# Recognition of replication factor A protein 3 by a nanobody

This site on replication factor A protein 3 posed a problem of mixed chemistry. Its β-strands and an adjoining loop displayed small aliphatic side chains and threonines among charged groups of both signs. A binder had to cover the nonpolar patches while compensating any polar groups it cut off from water. All structures and binding effects described here were computed, and none was measured.

Target sequence: MAEASSNPRVSAQYLDAYVGRNVILVGKVTQLRGDTAIIDSDGPVTAVLDRDAHLNNGSGAQVIGKVNPDLSIKVLTSRDLGPDVDFKLASAVVEATQNFKPLFVYEGN

Starting nanobody: QLQLVESGGGLVQAGGSMRLSCAASRNIEDDSVGWHRQAPGKQRELVANIVFEYIYSADSVKGRFTISRDNTKNTVYLQMNSLKVEDTAVYYCAAFIFKDDPFYWGQGTQVTVSS

Predicted structure:
């Protein structure tokens, strides 16, 4: 019930399937430049921040926002997660959400 | 207001190479700029994008297409190598101006890859 109302969790590789939708992305902030952050979430993701965002370079971040055609995210809300985020766990949650078929995962050619 | 003008499209044999250019009417150094394509009967898809030093390429073109930017000329390039018939599409240059929220699109250039 709560998951049905939740935004999908994604990483960089899944963004192209969610253009126009709100998503949740967790990753490490690798660059802050003006209104823009680059967040590494199994690949670089551009987050377009609002003026109230308080993210820190080198720390984890959670952003919720709408995916643009260039695969950037227009951030609606963001949260600094600090320096001690378990990014492998965050990635595993995304994979479970996206696939639900770990026994049949194929390595593409 | 931003204007984007594509050039370099045309007919090319499979296995060949082609370079697309996108001239912007002003400085685009801080913008997200890239190439999208639309094949007949398909939706427009992102091909490659550059923002700051970060480059994205779609899996279908990775290793074959290279995006680059020359900020002194306000120009973005798409070098397309090892072209396949499946690459046939109208290619659009696009820029996203983060402050303005909207995307700016060029008029498109046709790329046709013949076998």
């Amino acid at each position: 019930m709560a998951e049905a109302s939740s935004n999908p969790r994604v990483s960089a590789q899944y963004l192209d399937a969610y253009v126009g939708r709100n998503v949740i992305l967790v990753g490490k902030v690798t660059q802050l430049r003006g209104d823009t952050a680059i967040i590494d979430s199994d690949g670089p993701v551009t987050a377009v921040l609002d003026r109230d965002a308080h993210l820190n370079n080198g720390s984890g971040a959670q952003v919720i926002g709408k995916v643009n055609p260039d695969l950037s995210i227009k951030v609606l809300t963001s949260r600094d997660l600090g320096p001690d985020v378990d990014f492998k766990l965050a990635s595993a949650v995304v994979e479970a959400t996206q696939n639900f078929k770990p026994l049949f995962v194929y390595e593409g050619n | 207001q931003l204007q984007l003008v594509e050039s370099g499209g045309g007919l090319v044999q499979a296995g060949g190479s082609m370079r697309l250019s996108c001239a912007a009417s002003r400085n685009i150094e801080d913008d997200s700029v890239g190439w999208h394509r639309q094949a007949p009967g398909k939706q427009r898809e992102l091909v490659a994008n550059i923002v700051f030093e970060y480059i994205y390429s779609a899996d279908s073109v990775k290793g074959r297409f290279t995006i680059s930017r020359d900020n002194t000329k306000n120009t973005v390039y798409l070098q397309m190598n090892s072209l396949k018939v499946e690459d046939t599409a109208v290619y659009y240059c696009a820029a996203f101006i983060f402050k303005d929220d909207p995307f700016y699109w060029g008029q498109g250039t046709q790329v046709t890859v013949s076998s």

Residues are numbered sequentially along each chain, without an antibody numbering scheme. Each variant was made from, and compared with, the template, meaning the best nanobody up to that point.

## p.Glu53His and p.Tyr56Arg

In the binder's CDR2, Glu53 grazed target Gln31, and Tyr56 rested against target Leu71. The double mutant ranked worse. His53 found no lasting partner, while Arg56 stayed against target Leu71 and hydrogen-bonded to the backbone of target Ala12. That bond apparently did not repay the loss of the ring, the acid, or both.

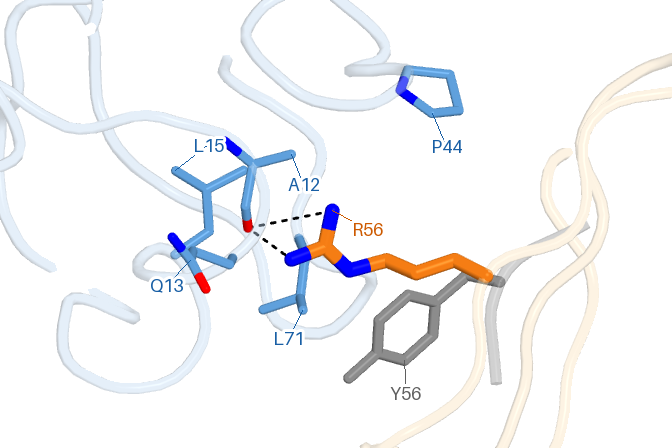
The p.Tyr56Arg mutation, with the old side chain in gray, the new in orange, and target residues including Ala12 and Leu71 in blue. Dashes in these pictures mark polar contacts in a single prediction; some don't hold up in repeat predictions, and the text doesn't count them.

## p.Phe96Leu

Binder Phe96, in CDR3, lay against target Asn68 and Asp70. With leucine there, predicted binding was essentially unchanged, and the template was retained. Leu96 only brushed target Val48, Asn68, Asp70 and Ser72, suggesting that the ring had contributed little.

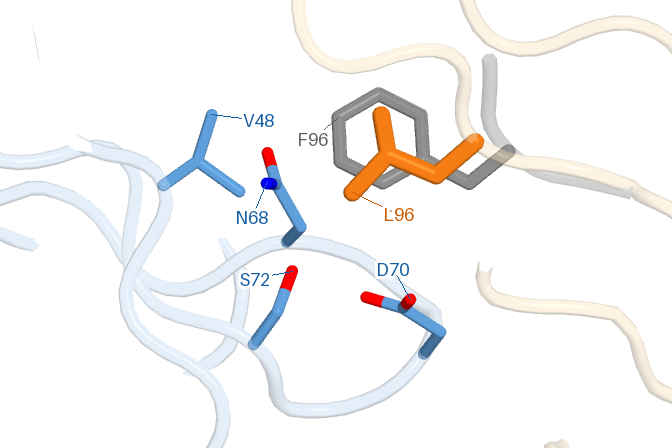
The p.Phe96Leu mutation beside target Val48, Asn68, Asp70 and Ser72.

## p.Asp30Tyr and p.Ser32Leu

In CDR1, binder Asp30 formed a salt bridge with target Arg33, and Ser32 hydrogen-bonded to target Asp70. Computed binding went down sharply. The variant could not be placed reliably, plausibly because neither replacement could reproduce the original polar pairing.

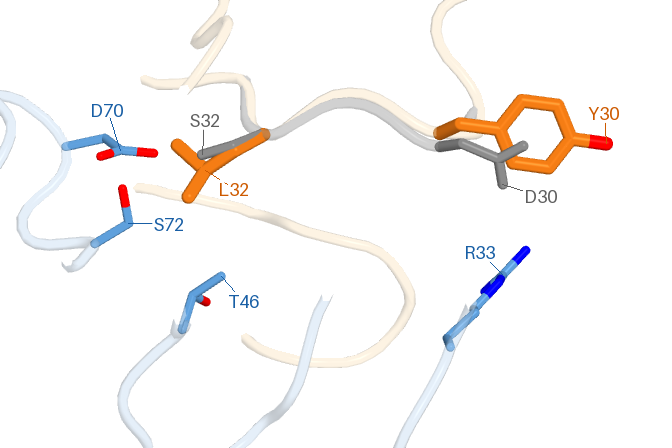
The p.Asp30Tyr and p.Ser32Leu variant laid onto the template's pose, near target Arg33 and Asp70.

## p.Ser32Pro and p.Phe52Leu

Binder Ser32 bonded to target Asp70, while Phe52 in CDR2 leaned on target Arg33 and Ile38. This variant was a far poorer predicted binder, with no dependable binding geometry. Proline lacks a hydroxyl and constrains the backbone, and leucine lacks a flat face, so either could have been responsible.

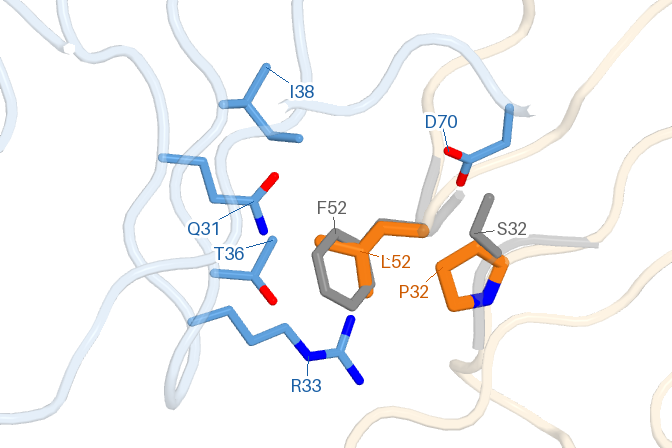
The p.Ser32Pro and p.Phe52Leu variant laid onto the template's pose, near target Arg33, Ile38 and Asp70.

## p.Ser32Gly and p.Phe52Tyr

The same binder positions, facing target Asp70, Arg33 and Ile38, next received glycine and tyrosine. Predicted binding was greatly reduced, and the new contacts were uncertain. The effect of removing a hydroxyl at 32 could not be separated here from that of adding one at 52.

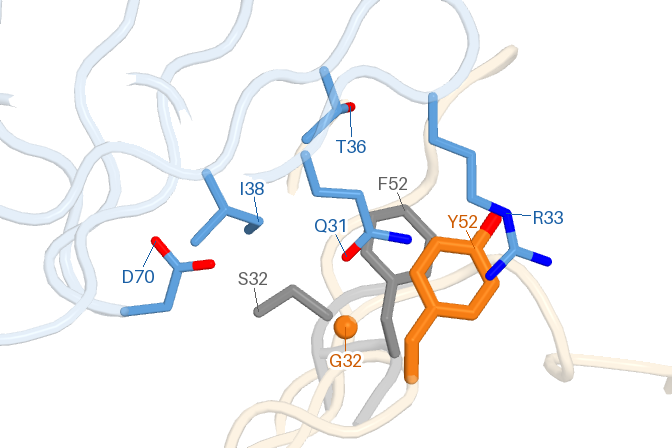
The p.Ser32Gly and p.Phe52Tyr variant laid onto the template's pose, near target Arg33, Ile38 and Asp70.

## p.Tyr56Trp and p.Phe103Arg

Binder Tyr56 touched target Leu71, and Phe103 in CDR3 covered target Asn68, Pro69 and Asp70. Together, the mutations were expected to hurt. Trp56 reached target Asp16 as well as Leu71, but Arg103 retained only target Pro69. Thinner coverage of the target loop was a plausible cost.

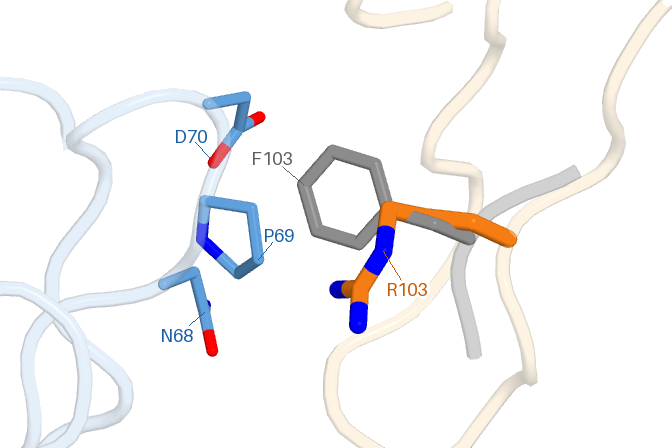
The p.Phe103Arg mutation beside target Asn68, Pro69 and Asp70.

## p.Phe52Tyr and p.Tyr56Phe

Binder Phe52, against target Arg33 and Ile38, gained a hydroxyl, while Tyr56, against target Leu71, lost one. The variant ranked worse. Its placement was too uncertain for contacts to explain why.

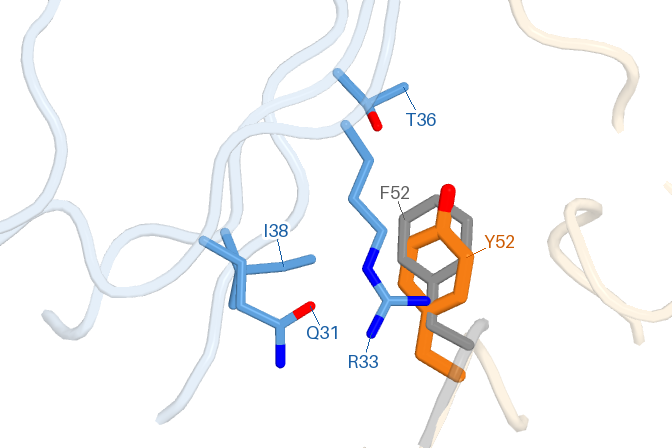
The p.Phe52Tyr mutation among target Gln31, Arg33, Thr36 and Ile38.

## p.Tyr54Lys and p.Phe98Met

Binder Tyr54, in CDR2, hydrogen-bonded to target Gln31 and lay over Ile38 and Pro44. Binder Phe98, in CDR3, covered target Thr36, Thr46 and Val48. Computed binding fell steeply, and no reliable complex emerged. Flexible chains were probably poor substitutes for rigid rings on these strands, although neither mutation was tested alone.

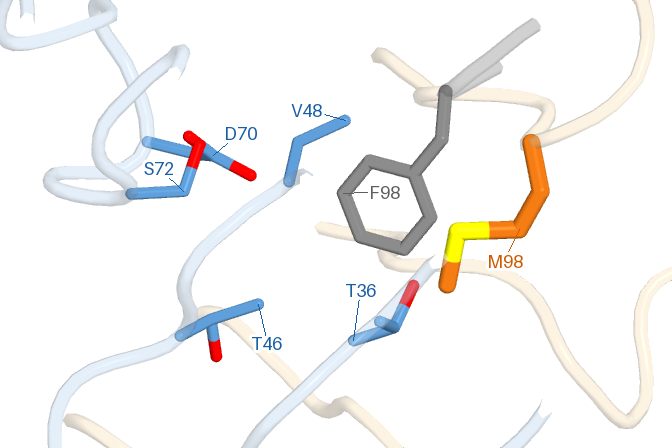
The p.Phe98Met mutation near target Thr36, Thr46 and Val48.

## p.Phe52Ile

Binder Phe52, the partner of target Arg33 and Ile38, was now mutated alone. The result ranked far worse. No trustworthy pose was obtained, but a β-branched chain presumably could not replace a ring lying against arginine.

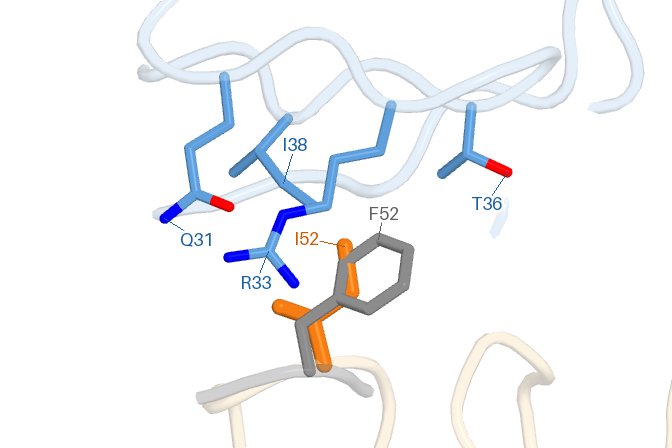
The p.Phe52Ile mutation among target Gln31, Arg33, Thr36 and Ile38.

## p.Phe96Leu and p.Asp101Asn

In CDR3, binder Phe96 contacted target Asn68 and Asp70, and Asp101 formed a salt bridge with target Lys74. Predicted binding improved, and this variant became the template. Leu96 again made only glancing contacts, while Asn101 rested against target Lys74 without the charge pairing. Since p.Phe96Leu alone had been neutral, the gain seemed to involve Asn101, though the contacts did not explain it.

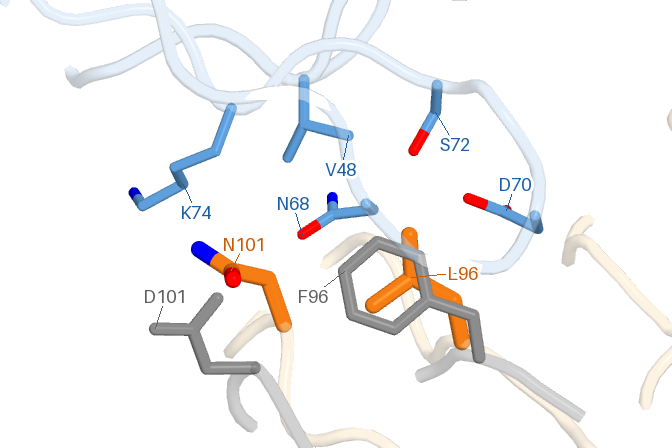
The p.Phe96Leu and p.Asp101Asn mutations near target Asn68, Asp70 and Lys74.

## p.Phe52Trp

Binder Phe52, still against target Arg33 and Ile38, was exchanged for tryptophan. This gave a better predicted binder and was carried forward. The indole kept those partners and added target Gln31 and Thr36, so a broader aromatic face probably covered the strands more completely.

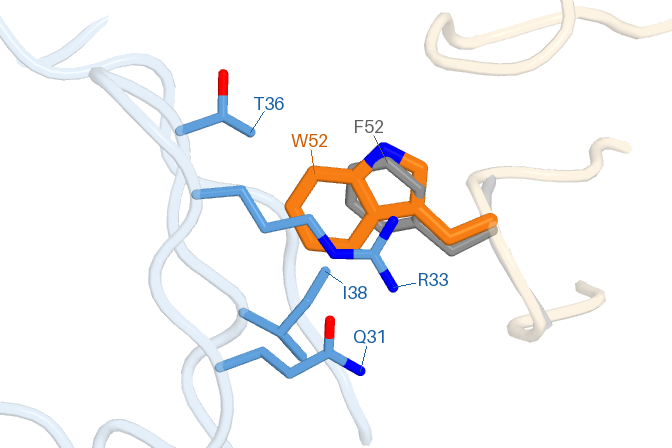
The p.Phe52Trp mutation among target Gln31, Arg33, Thr36 and Ile38.

## p.Val51Gln and p.Phe103Tyr

Binder Val51, in CDR2, skimmed target Thr46, while Phe103 spanned target Asn68 to Asp70. Predicted binding was severely reduced, leaving the pose in doubt. Both mutations added polar groups, which may have been costly to bury.

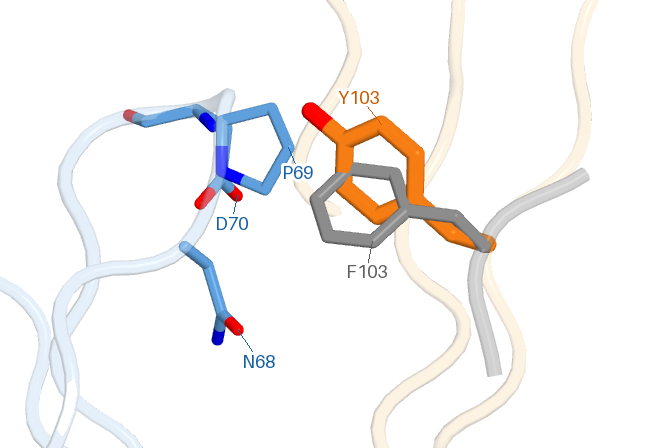
The p.Phe103Tyr mutation beside target Asn68, Pro69 and Asp70.

## p.Tyr54Met and p.Leu96Trp

Binder Tyr54 engaged target Gln31, Ile38 and Pro44, whereas Leu96 sat loosely by target Val48, Asn68, Asp70 and Ser72. The pair was expected to hurt greatly, and no convincing arrangement was found. Methionine lacked tyrosine's ring and hydroxyl, and tryptophan may have crowded position 96.

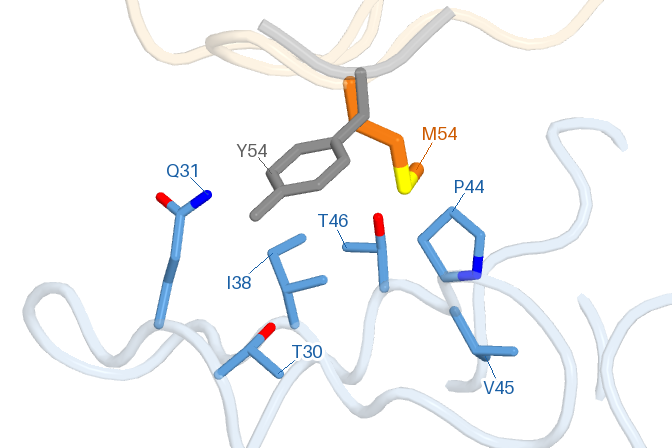
The p.Tyr54Met mutation near target Gln31, Ile38 and Pro44.

## p.Asn101Asp and p.Pro102Glu

In the template's CDR3, Asn101 now only grazed target Val48 and Lys74, and Pro102 had no persistent target contact. Computed binding went up, and both mutations were kept. Asp101 lay against target Lys74 and restored the salt bridge, while Glu102 gained no steady partner. Given the earlier improvement when Asp101 was replaced, the bridge alone was an insufficient explanation. Glu102 may have altered the loop's shape or electrostatics.

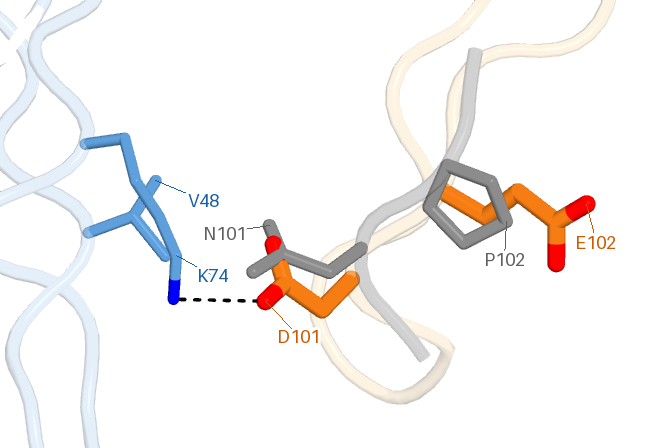
The p.Asn101Asp and p.Pro102Glu mutations with target Val48 and Lys74.

## p.Val51Trp and p.Phe98His

Binder Val51 lightly touched target Thr46, and Phe98 covered target Thr36, Thr46 and Val48. This variant ranked far worse. Trp51 settled on target Thr46 and Val48, while His98 hydrogen-bonded to target Asp35 in place of the former packing. Binder Trp52 and Glu53 also lost, respectively, their packing and hydrogen bond with target Gln31, suggesting a wider disturbance.

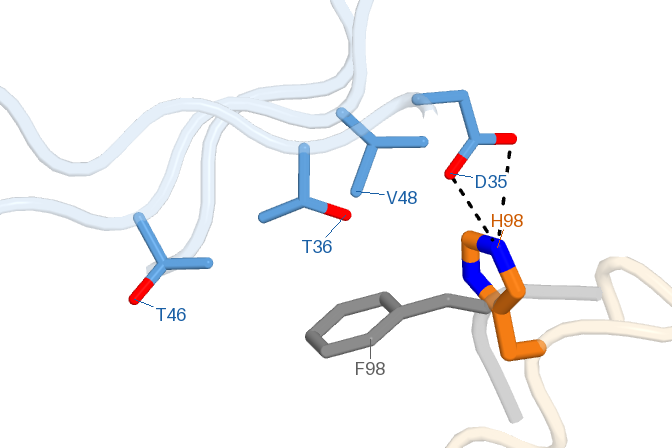
The p.Phe98His mutation with target Asp35, Thr36, Thr46 and Val48.

## p.Phe98Ile

Here binder Phe98 alone was replaced, over target Thr36, Thr46 and Val48. Computed binding dropped markedly. Ile98 kept only a faint contact with target Thr36, implying that hydrophobicity was insufficient without the ring's reach and shape.

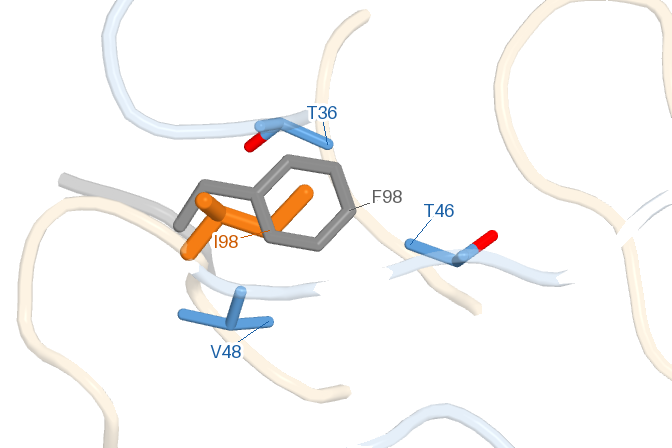
The p.Phe98Ile mutation with target Thr36, Thr46 and Val48.

## p.Asp101Trp

Binder Asp101 lay against target Lys74 and paired with its charge. Tryptophan made a poorer predicted binder. It spread over target Val48, Leu49, Asp50 and Lys74, but this wider contact apparently suited the position less than a small polar side chain did.

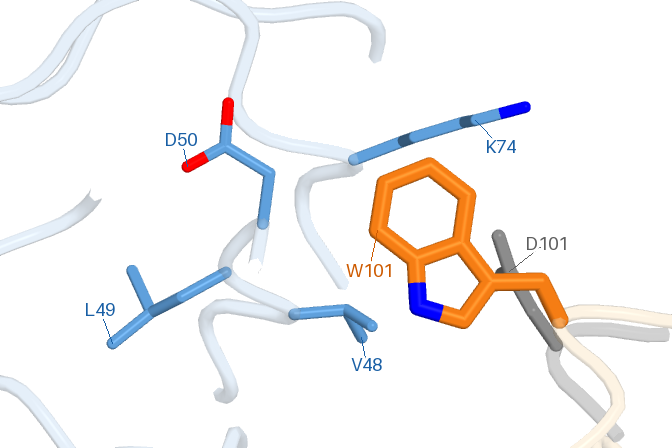
The p.Asp101Trp mutation with target Val48, Leu49, Asp50 and Lys74.

## The resulting design and the site's preferences

The best design was the template established by p.Asn101Asp and p.Pro102Glu. It ranked far better than the starting nanobody and had a confidently predicted interface. Its net mutations were p.Phe52Trp, p.Phe96Leu and p.Pro102Glu.

Final nanobody: QLQLVESGGGLVQAGGSMRLSCAASRNIEDDSVGWHRQAPGKQRELVANIVWEYIYSADSVKGRFTISRDNTKNTVYLQMNSLKVEDTAVYYCAALIFKDDEFYWGQGTQVTVSS

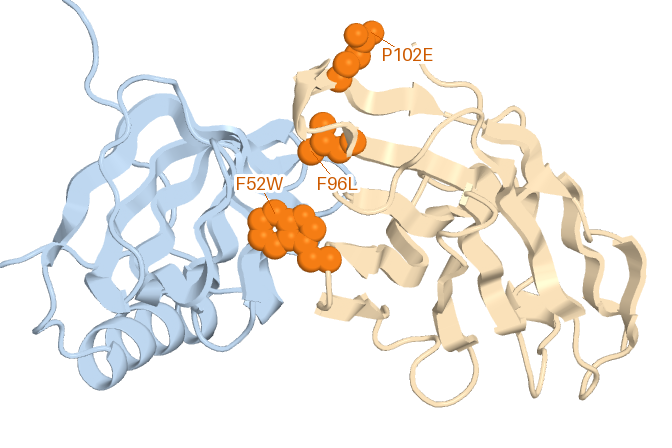
The final complex, with the target in pale blue, the binder in pale orange, and side chains that differ from the start as orange spheres.

The predictions favored aromatic coverage of the target's strands. The clearest cases were binder Trp52, over target Gln31, Arg33, Thr36 and Ile38, and binder Phe98, over target Thr36, Thr46 and Val48. Evidence from paired mutations also supported keeping binder Tyr54 by target Gln31, Tyr56 by target Leu71, and Phe103 across target Asn68 to Asp70. The binder's framework residues His36, Leu46 and Trp105 enclosed target Pro69 to Leu71 but were never varied.

Polar partners completed the modelled interface: binder Ser32 met target Asp70, Glu53 met target Gln31 and Arg33, and Asp101 met target Lys74, although asparagine also served at 101 in an earlier template. Binder position 96 needed no ring. The predictions most clearly disfavored isoleucine at binder positions 52 and 98 and, less severely, tryptophan at 101. They also ran against every pair of mutations that replaced binder Ser32, Val51, Tyr54, Tyr56 or Phe103.